Substitutions in a helical minibinder against a halobacterial output domain

The target was the Halobacterial output domain-containing protein from Halobacteria, and the sequence used may represent a single domain of it. All structures and binding effects described here were computed, and none was measured.

Target sequence: MGPENQEQQLLVEYEIPADESVSMAAVHAVSSLKECEPWELSPLYRTIDPEMLDDLCESQRDGIVKFVYSGFHITVEEGEYLLLRPADHG

Starting design, 66 residues: MSRKARAIYREFMWLIKEMKEKAIEKLAEAKSEEEREEIIKESNEAFRRFIEDNSDDFNLLLKEMQ

The predicted pose of the binder on its target:
């Protein structure tokens, strides 16, 4: 398998605003990429407990948290950034 | 209130706030009564669709709030 690592996929970096939780930021970032409104997406709680996600990211600021939501692989780095990549590999 | 109901409540309240803020933003920019009526109609339709798409969870929330 050649160098199909990530150049053919959009990798979007989203800086989490100071007044947003990771869970809110995830919904906003995905809705922006899909060019739809946040309430038009499947709710985050159906994928992952938002309080648990927020607590994990807050307690693991030096770590990396990864999950899949609404067709995107989402990576949370340092509790400050989301990296989003479409989950259409397969 | 259960953990599941709390997660539903938190996200619904936040999303409804987002819908309201978006409608207010659009109304502030409207230039005619026709445009204002369309914005209100679209906002009401969006809210109704949101409730319909999440009716099971909304009903679970109502049951938990007794």
């Amino acid at each position: 398998m050649g160098p199909e690592n990530q150049e053919q996929q959009l990798l979007v970096e989203y800086e989490i605003p100071a007044d947003e939780s990771v869970s809110m930021a995830a919904v906003h970032a995905v809705s922006s990429l899909k060019e739809c409104e946040p309430w038009e997406l499947s709710p985050l709680y159906r994928t992952i407990d938002p309080e648990m996600l927020d607590d994990l990211c807050e307690s693991q600021r030096d770590g990396i948290v990864k999950f899949v939501y609404s067709g995107f692989h989402i990576t949370v780095e340092e509790g400050e950034y989301l990296l989003l990549r479409p989950a259409d590999h397969g | 209130m259960s953990r599941k109901a709390r997660a539903i409540y938190r996200e619904f309240m936040w999303l409804i706030k987002e819908m309201k803020e978006k409608a207010i933003e659009k109304l502030a920019e409207a230039k005619s009564e026709e445009e204002r009526e369309e914005i209100i109609k679209e906002s009401n339709e969006a809210f109704r669709r949101f409730i319909e798409d999440n009716s099971d969870d909304f009903n679970l929330l109502l049951k938990e709030m007794q």

The binder met the target mainly through its first helix. Near the start of that helix, Arg3 and Arg6 formed salt bridges with the target's Asp49 and Glu51, while Arg10 hydrogen-bonded to the target's Ser23 and paired with its Asp54. Binder Ile8 and Phe12 lay against the target's Tyr45. Binder Glu11 rested along the target's Pro43, Leu44 and Tyr45, and hydrogen-bonded to the backbone of the latter two.

Further along, binder Trp14 covered the target's Met24, Val27 and His28. The target's Trp39 was surrounded by binder Leu15, Glu18, Met19 and Lys22, with Leu15 also reaching the target's Pro38 and Glu18 hydrogen-bonding to its His28. From the binder's second helix, Phe50 joined the group around Trp39, Asn54 hydrogen-bonded to the target's Arg46, and Asp57 engaged both Tyr45 and Arg46. Each new design was made from the best so far, called the incumbent, and compared with it.

R3Q+E18Y made the modelled interaction much weaker. At binder position 3, the salt bridge to the target's Asp49 became a neutral hydrogen bond. Tyr18 kept the glutamate's contacts with the target's His28 and Trp39 and added Pro38. Its neighbours changed too: binder Trp14 traded the target's His28 for Pro38, and binder Lys22 came away from Trp39. The lost charge pair, crowding by the new ring, or both could have been responsible. The starting design remained the incumbent.

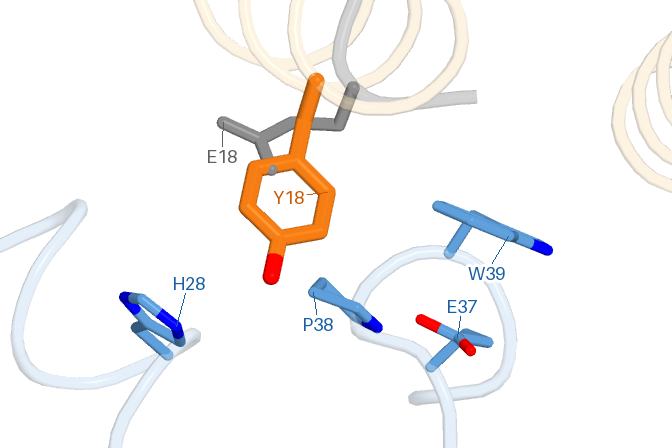
E18Y beside the target's His28, Glu37, Pro38 and Trp39, with the old side chain in gray, the new one in orange and target residues in blue. In every panel, a dashed line is a polar contact in that particular model; a bond that most other predictions lack is treated as absent in the text.

With N54G, the modelled interaction got weaker. Asn54, on the binder's second helix, had hydrogen-bonded to the target's Arg46, and glycine hardly reached that residue. The missing bond was a likely cause, although glycine also tends to destabilize helices. The substitution was dropped.

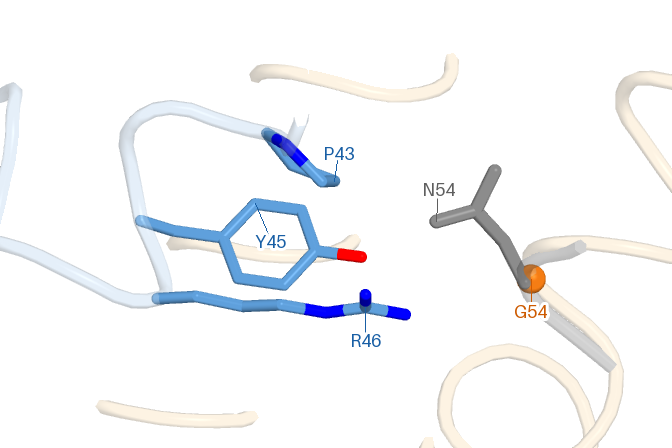
N54G with the target's Pro43, Tyr45 and Arg46.

D53S+D57N weakened the modelled interaction greatly. Binder Asp53 had only grazed the target's Arg46, and serine made no lasting contact. Asn57 still lay against the target's Tyr45 and hydrogen-bonded to it, but the neutral amide could not keep the aspartate's salt bridge to Arg46. Binder Asn54 lost its bond to that arginine as well. Removing two negative charges near Arg46 appeared to release it, though their separate effects were not resolved. Both aspartates stayed.

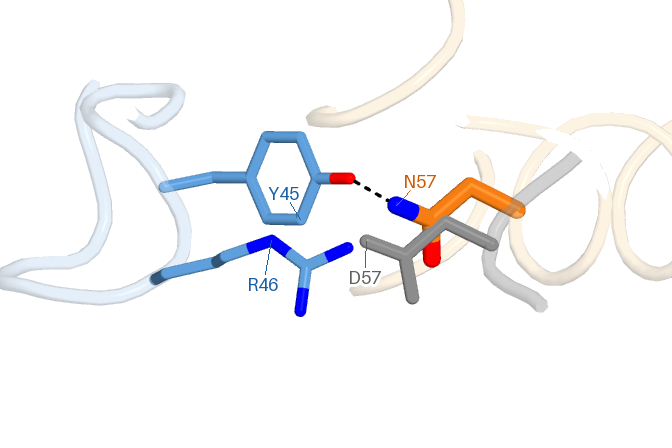
D57N with the target's Tyr45 and Arg46.

F12L gave a stronger modelled interaction. Leucine sat against the target's Tyr45 from the first helix, as phenylalanine had, and on the second helix binder Asp53 gained a backbone hydrogen bond with the target's Arg46. The smaller, more flexible side chain may have let the helices settle better around Tyr45 while still reaching its ring. This design became the incumbent.

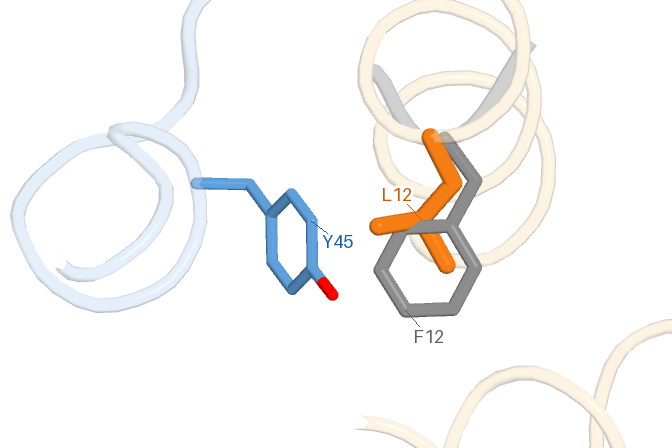
F12L next to the target's Tyr45.

The modelled interaction got stronger with M19I+R48E. Ile19 took over the methionine's contact with the target's Trp39, offering the indole a more rigid hydrophobic surface. Binder position 48, on the second helix, had no persistent target contact as either arginine or glutamate, and the backbone bond between binder Asp53 and the target's Arg46 disappeared. The contacts did not account for the gain, and neither substitution could be credited alone. Both were carried forward, along with Leu12.

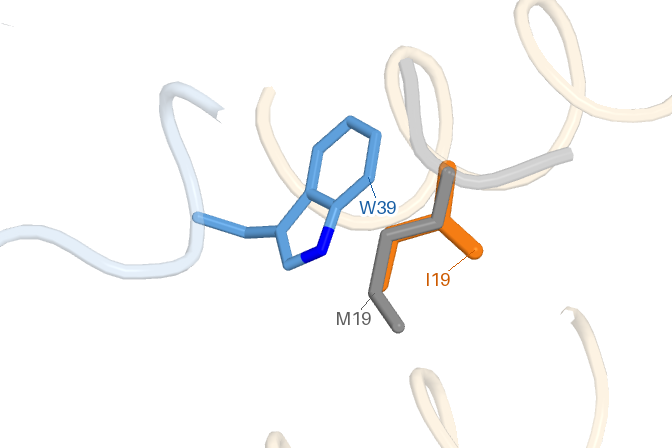
M19I next to the target's Trp39.

S43T left the modelled interaction about the same. This position on the binder's second helix made no regular contact with the target before or after, so the extra methyl group presumably had little to act on. The incumbent kept its serine.

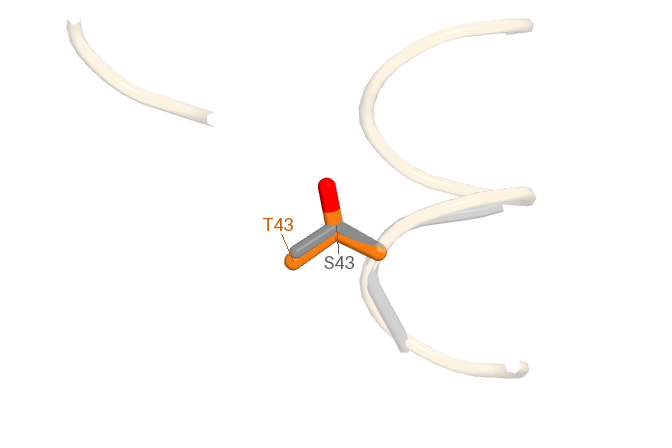
S43T, with no target residue near enough to be drawn.

After E11D+E18K, the modelled interaction was much weaker. Binder Glu11 had stretched along the target's Pro43, Leu44 and Tyr45. Aspartate, one methylene shorter, kept the backbone bond to Tyr45 and touched that residue and the target's Pro50, but gave up Pro43 and Leu44. Lys18 stayed against the target's Trp39 without the hydrogen bond to His28. New contacts, from binder Ala7 to the target's Pro50 and from binder Arg10 to its Ser21 and Ser23, did not compensate. Reduced reach at position 11 was a plausible cause, but the charge reversal at 18 could also have contributed. Neither was kept.

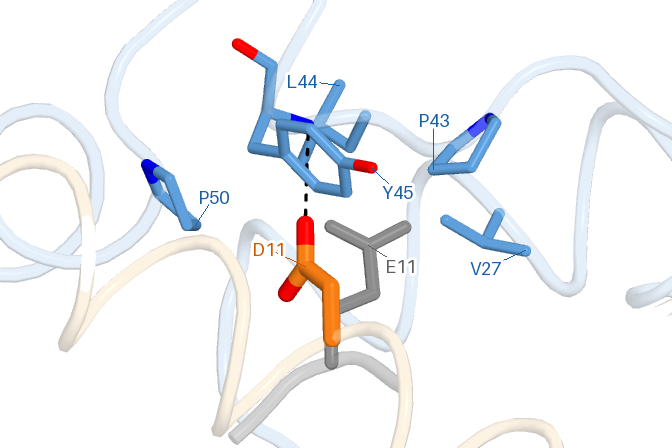
E11D with the target's Val27, Pro43, Leu44, Tyr45 and Pro50.

N54V weakened the modelled interaction. Valine has no polar side-chain atoms to hydrogen-bond with the target's Arg46, and it only brushed that residue, Pro43 and Tyr45. Binder Asp53 regained its backbone bond with Arg46, which apparently was no replacement for the asparagine's. The incumbent was unchanged.

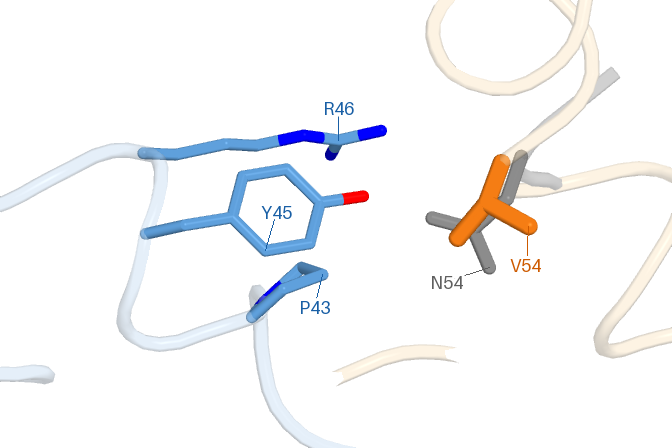
N54V with the target's Pro43, Tyr45 and Arg46.

D53N made no real difference to the modelled interaction. Aspartate and asparagine alike sat at the fringe of the target's Arg46, so the charge at binder position 53 seemed dispensable. That pointed to D57N as the likelier source of the loss in D53S+D57N, although serine at 53 was never tried alone. Asp53 was retained.

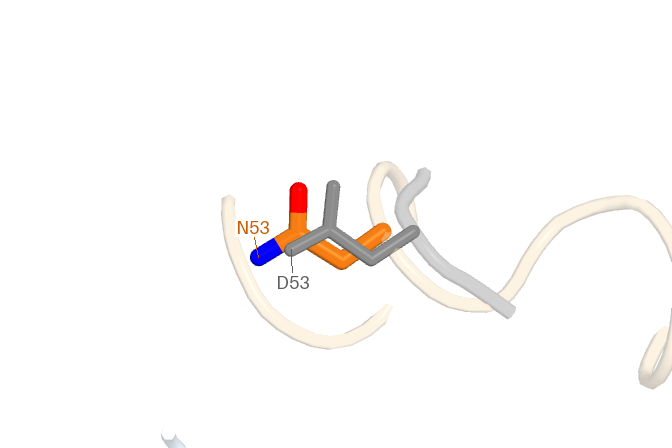
D53N, with no target residue close enough to appear.

N54I produced a much weaker modelled interaction. Like valine, isoleucine lost the hydrogen bond to the target's Arg46 and made only glancing contact with Pro43, Tyr45 and Arg46, while the backbone bond from binder Asp53 returned. Both side chains branch at the beta carbon, which can be awkward in a helix, but the contacts did not show why isoleucine fared worse. It was discarded.

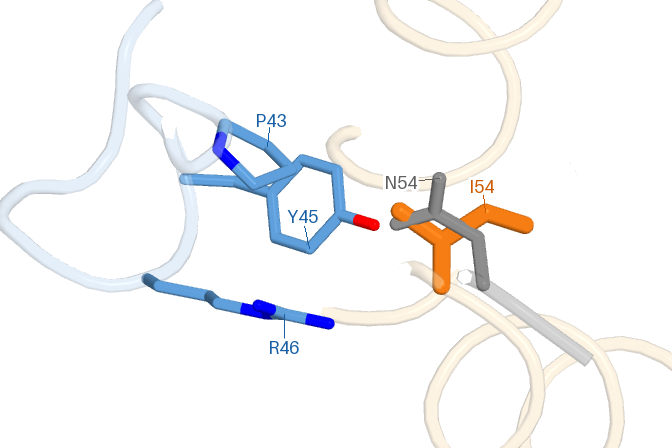
N54I with the target's Pro43, Tyr45 and Arg46.

With L12V, the modelled interaction became far weaker. Binder Leu12 had lain against the target's Tyr45, whereas the shorter valine scarcely reached it. Taken with F12L, this suggested a preferred size at the position: long enough to meet the tyrosine, yet less bulky than phenylalanine. Leucine stayed.

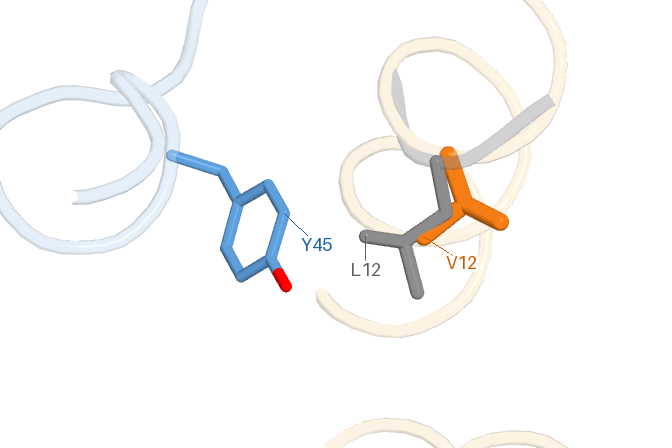
L12V next to the target's Tyr45.

W14L led to a weaker modelled interaction. The binder's tryptophan had spanned Met24, Val27 and His28 on a target helix, and leucine held only Met24. Binder Glu18 came to rest against His28 and binder Ala7 against the target's Pro50, without making up the difference. The patch seemed to need a broader side chain, and Trp14 was kept.

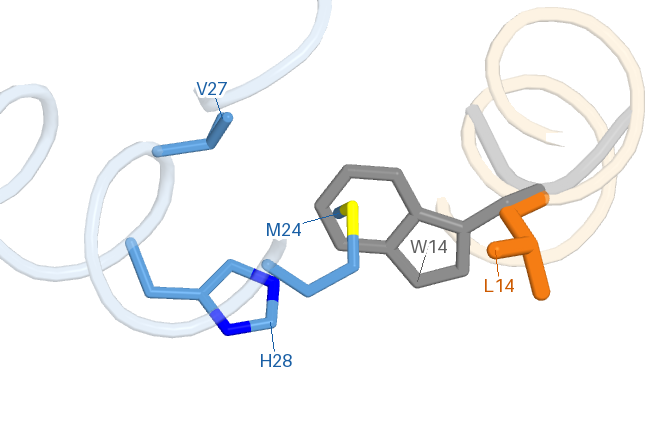
W14L with the target's Met24, Val27 and His28.

The modelled interaction got weaker with N54L. Leucine found a hydrophobic contact on the target's Pro43 but gave up the hydrogen bond to Arg46. Since leucine suits helices well, poor helix formation was unlikely to explain all the losses at binder position 54, and the missing polar bond was the common thread. The incumbent stood.

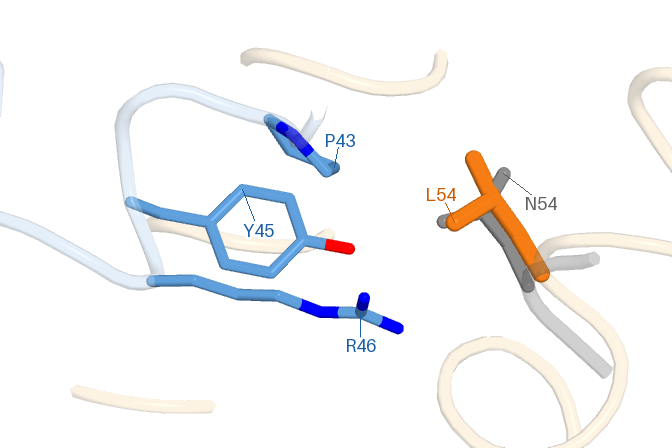
N54L with the target's Pro43, Tyr45 and Arg46.

K22P also weakened the modelled interaction. Binder Lys22 had rested against the target's Trp39, as the long stem of a lysine often does against an aromatic ring, and proline made no stable contact. Proline also lacks the backbone amide hydrogen that a helix uses, so distortion of the first helix may have added to the cost. It was not adopted.

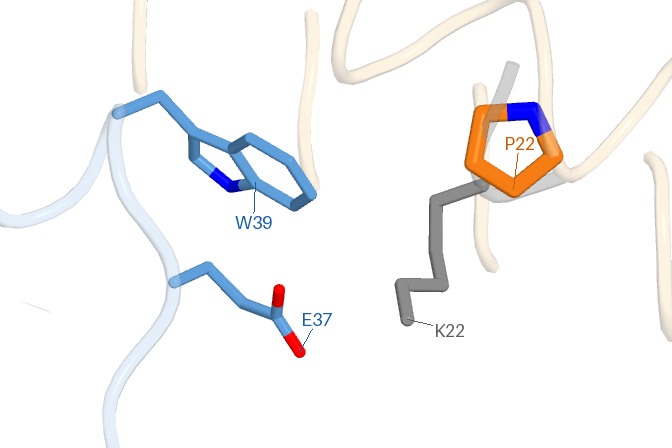
K22P with the target's Glu37 and Trp39.

Under R10K, the modelled interaction was essentially unchanged. In the incumbent, binder Arg10 only skirted the target's Glu51, and lysine formed a salt bridge with it. The new pair brought no clear benefit, perhaps because either flexible, positive side chain could serve near this acidic surface. Arg10 remained.

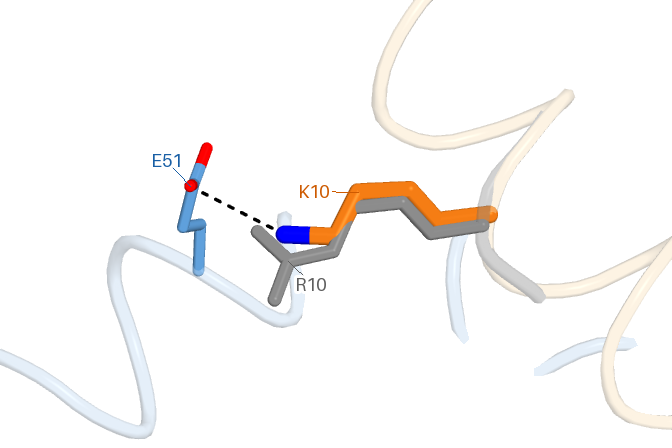
R10K next to the target's Glu51.

N54Y made the modelled interaction far weaker. The tyrosine lay against the target's Pro43 and Tyr45 and hydrogen-bonded to the backbone of its Leu41, while binder Ala7 picked up the target's Pro50. Despite these additions, the bond to Arg46 was gone, and the ring may have been too large for the space. A hydrogen bond to a different partner did not appear to stand in for the original one, and Asn54 was kept.

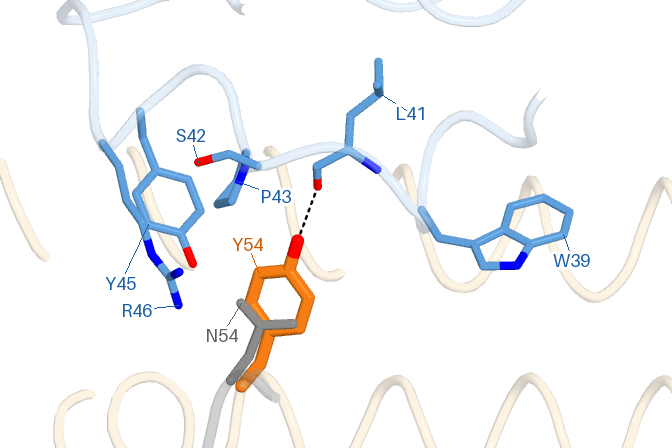
N54Y with the target's Trp39, Leu41, Ser42, Pro43, Tyr45 and Arg46.

R3Y+W14F left the modelled interaction much weaker. Binder Tyr3 lost the salt bridge to the target's Asp49 and found no other lasting partner. Phe14 still touched the target's Met24, Val27 and His28, and binder Glu18 gained contact with His28. The lost salt bridge was the clearest change, as it echoed R3Q+E18Y, but the smaller ring at 14 may have covered its patch less well. Neither substitution was isolated, and both were dropped.

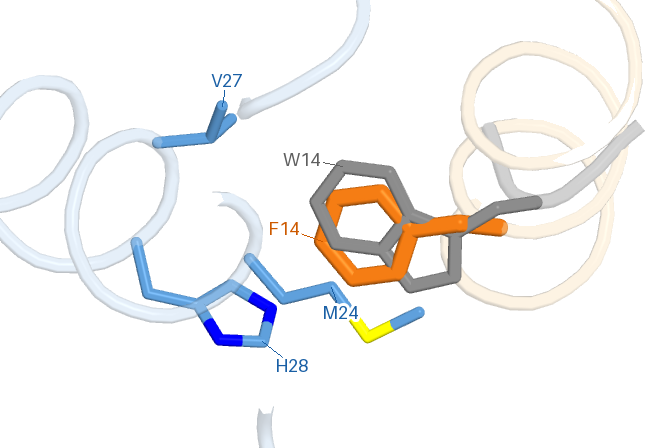
W14F with the target's Met24, Val27 and His28.

A7I strengthened the modelled interaction. Alanine, on the binder's first helix, had made only faint contact with the target's Tyr45, Asp49 and Pro50. Isoleucine extended onto the target's Pro50 and Glu51, with no other contact lost. It probably filled an underused space with nonpolar surface suited to the proline ring and the glutamate's stem. This design became the incumbent.

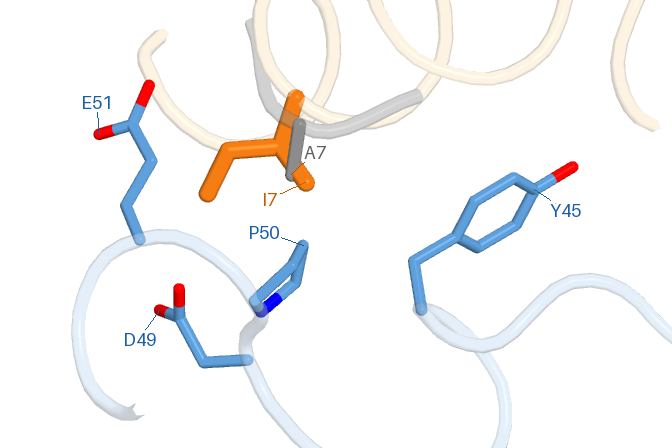
A7I with the target's Tyr45, Asp49, Pro50 and Glu51.

L12F+E18G gave a weaker modelled interaction. Phenylalanine returned to binder position 12 and lay against the target's Tyr45, as leucine had. Binder Glu18, which in this incumbent rested on the target's Trp39 without bonding to His28, became a glycine that hardly met the indole. Binder Ile7 gained contact with Tyr45, and binder Arg10 paired with the target's Asp54. Undoing the favorable F12L may have explained the loss, so the cost of glycine could not be judged separately. Neither substitution was kept.

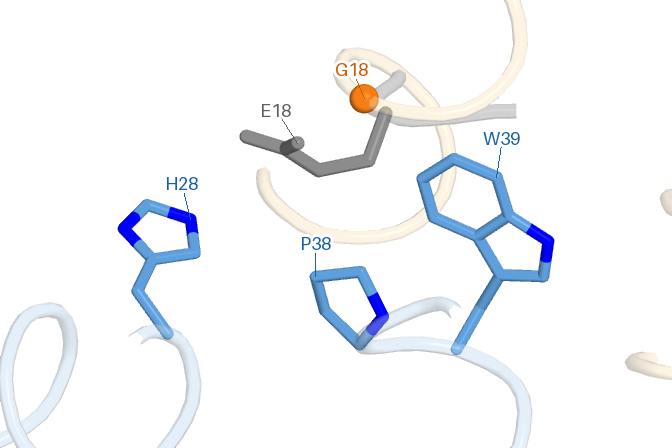
E18G with the target's His28, Pro38 and Trp39.

The best design overall carried A7I+F12L+M19I+R48E. Its modelled interaction was much stronger than that of the starting design, and its interface was predicted with confidence.

Final design: MSRKARIIYRELMWLIKEIKEKAIEKLAEAKSEEEREEIIKESNEAFERFIEDNSDDFNLLLKEMQ

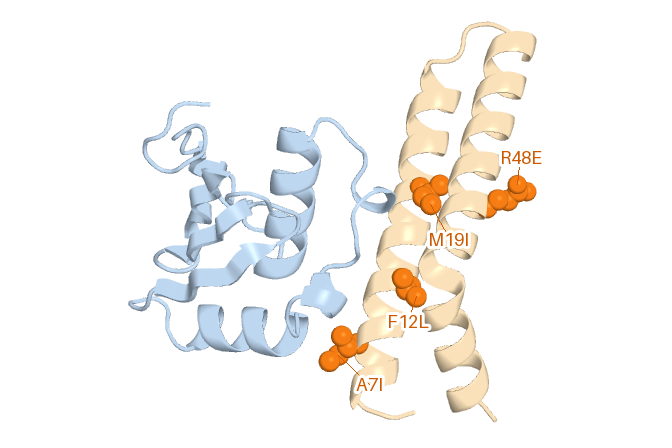
The whole final complex, with the target in pale blue, the binder in pale orange and the side chains that differ from the start as orange spheres.

The predictions favored a binder whose first helix brought well-sized hydrophobic side chains to the target's exposed rings. That meant isoleucine at 7 against the target's Pro50, leucine at 12 beside Ile8 on its Tyr45, and the broad tryptophan at 14 across its Met24, Val27 and His28. Binder Leu15, Glu18, Ile19, Lys22 and Phe50 enclosed the target's Trp39, although Ile19 was only tested together with Glu48, and positions 8, 15 and 50 were never varied.

Among polar residues, the predictions most clearly favored asparagine at binder position 54, bonded to the target's Arg46. With evidence only from paired substitutions, they also supported aspartate at 57 for Arg46 and Tyr45, a full-length glutamate at 11 for the backbone of the target's Leu44 and Tyr45, and arginine at 3 for its Asp49. Binder Arg6 and Arg10 completed a positive edge facing the target's Glu51. Conservative changes at binder positions 10, 43 and 53 were tolerated without gain. The models argued against shrinking position 12 to valine or 14 to leucine, placing proline at 22, and trading Asn54 for glycine or a hydrophobic or aromatic side chain, even one that made new contacts.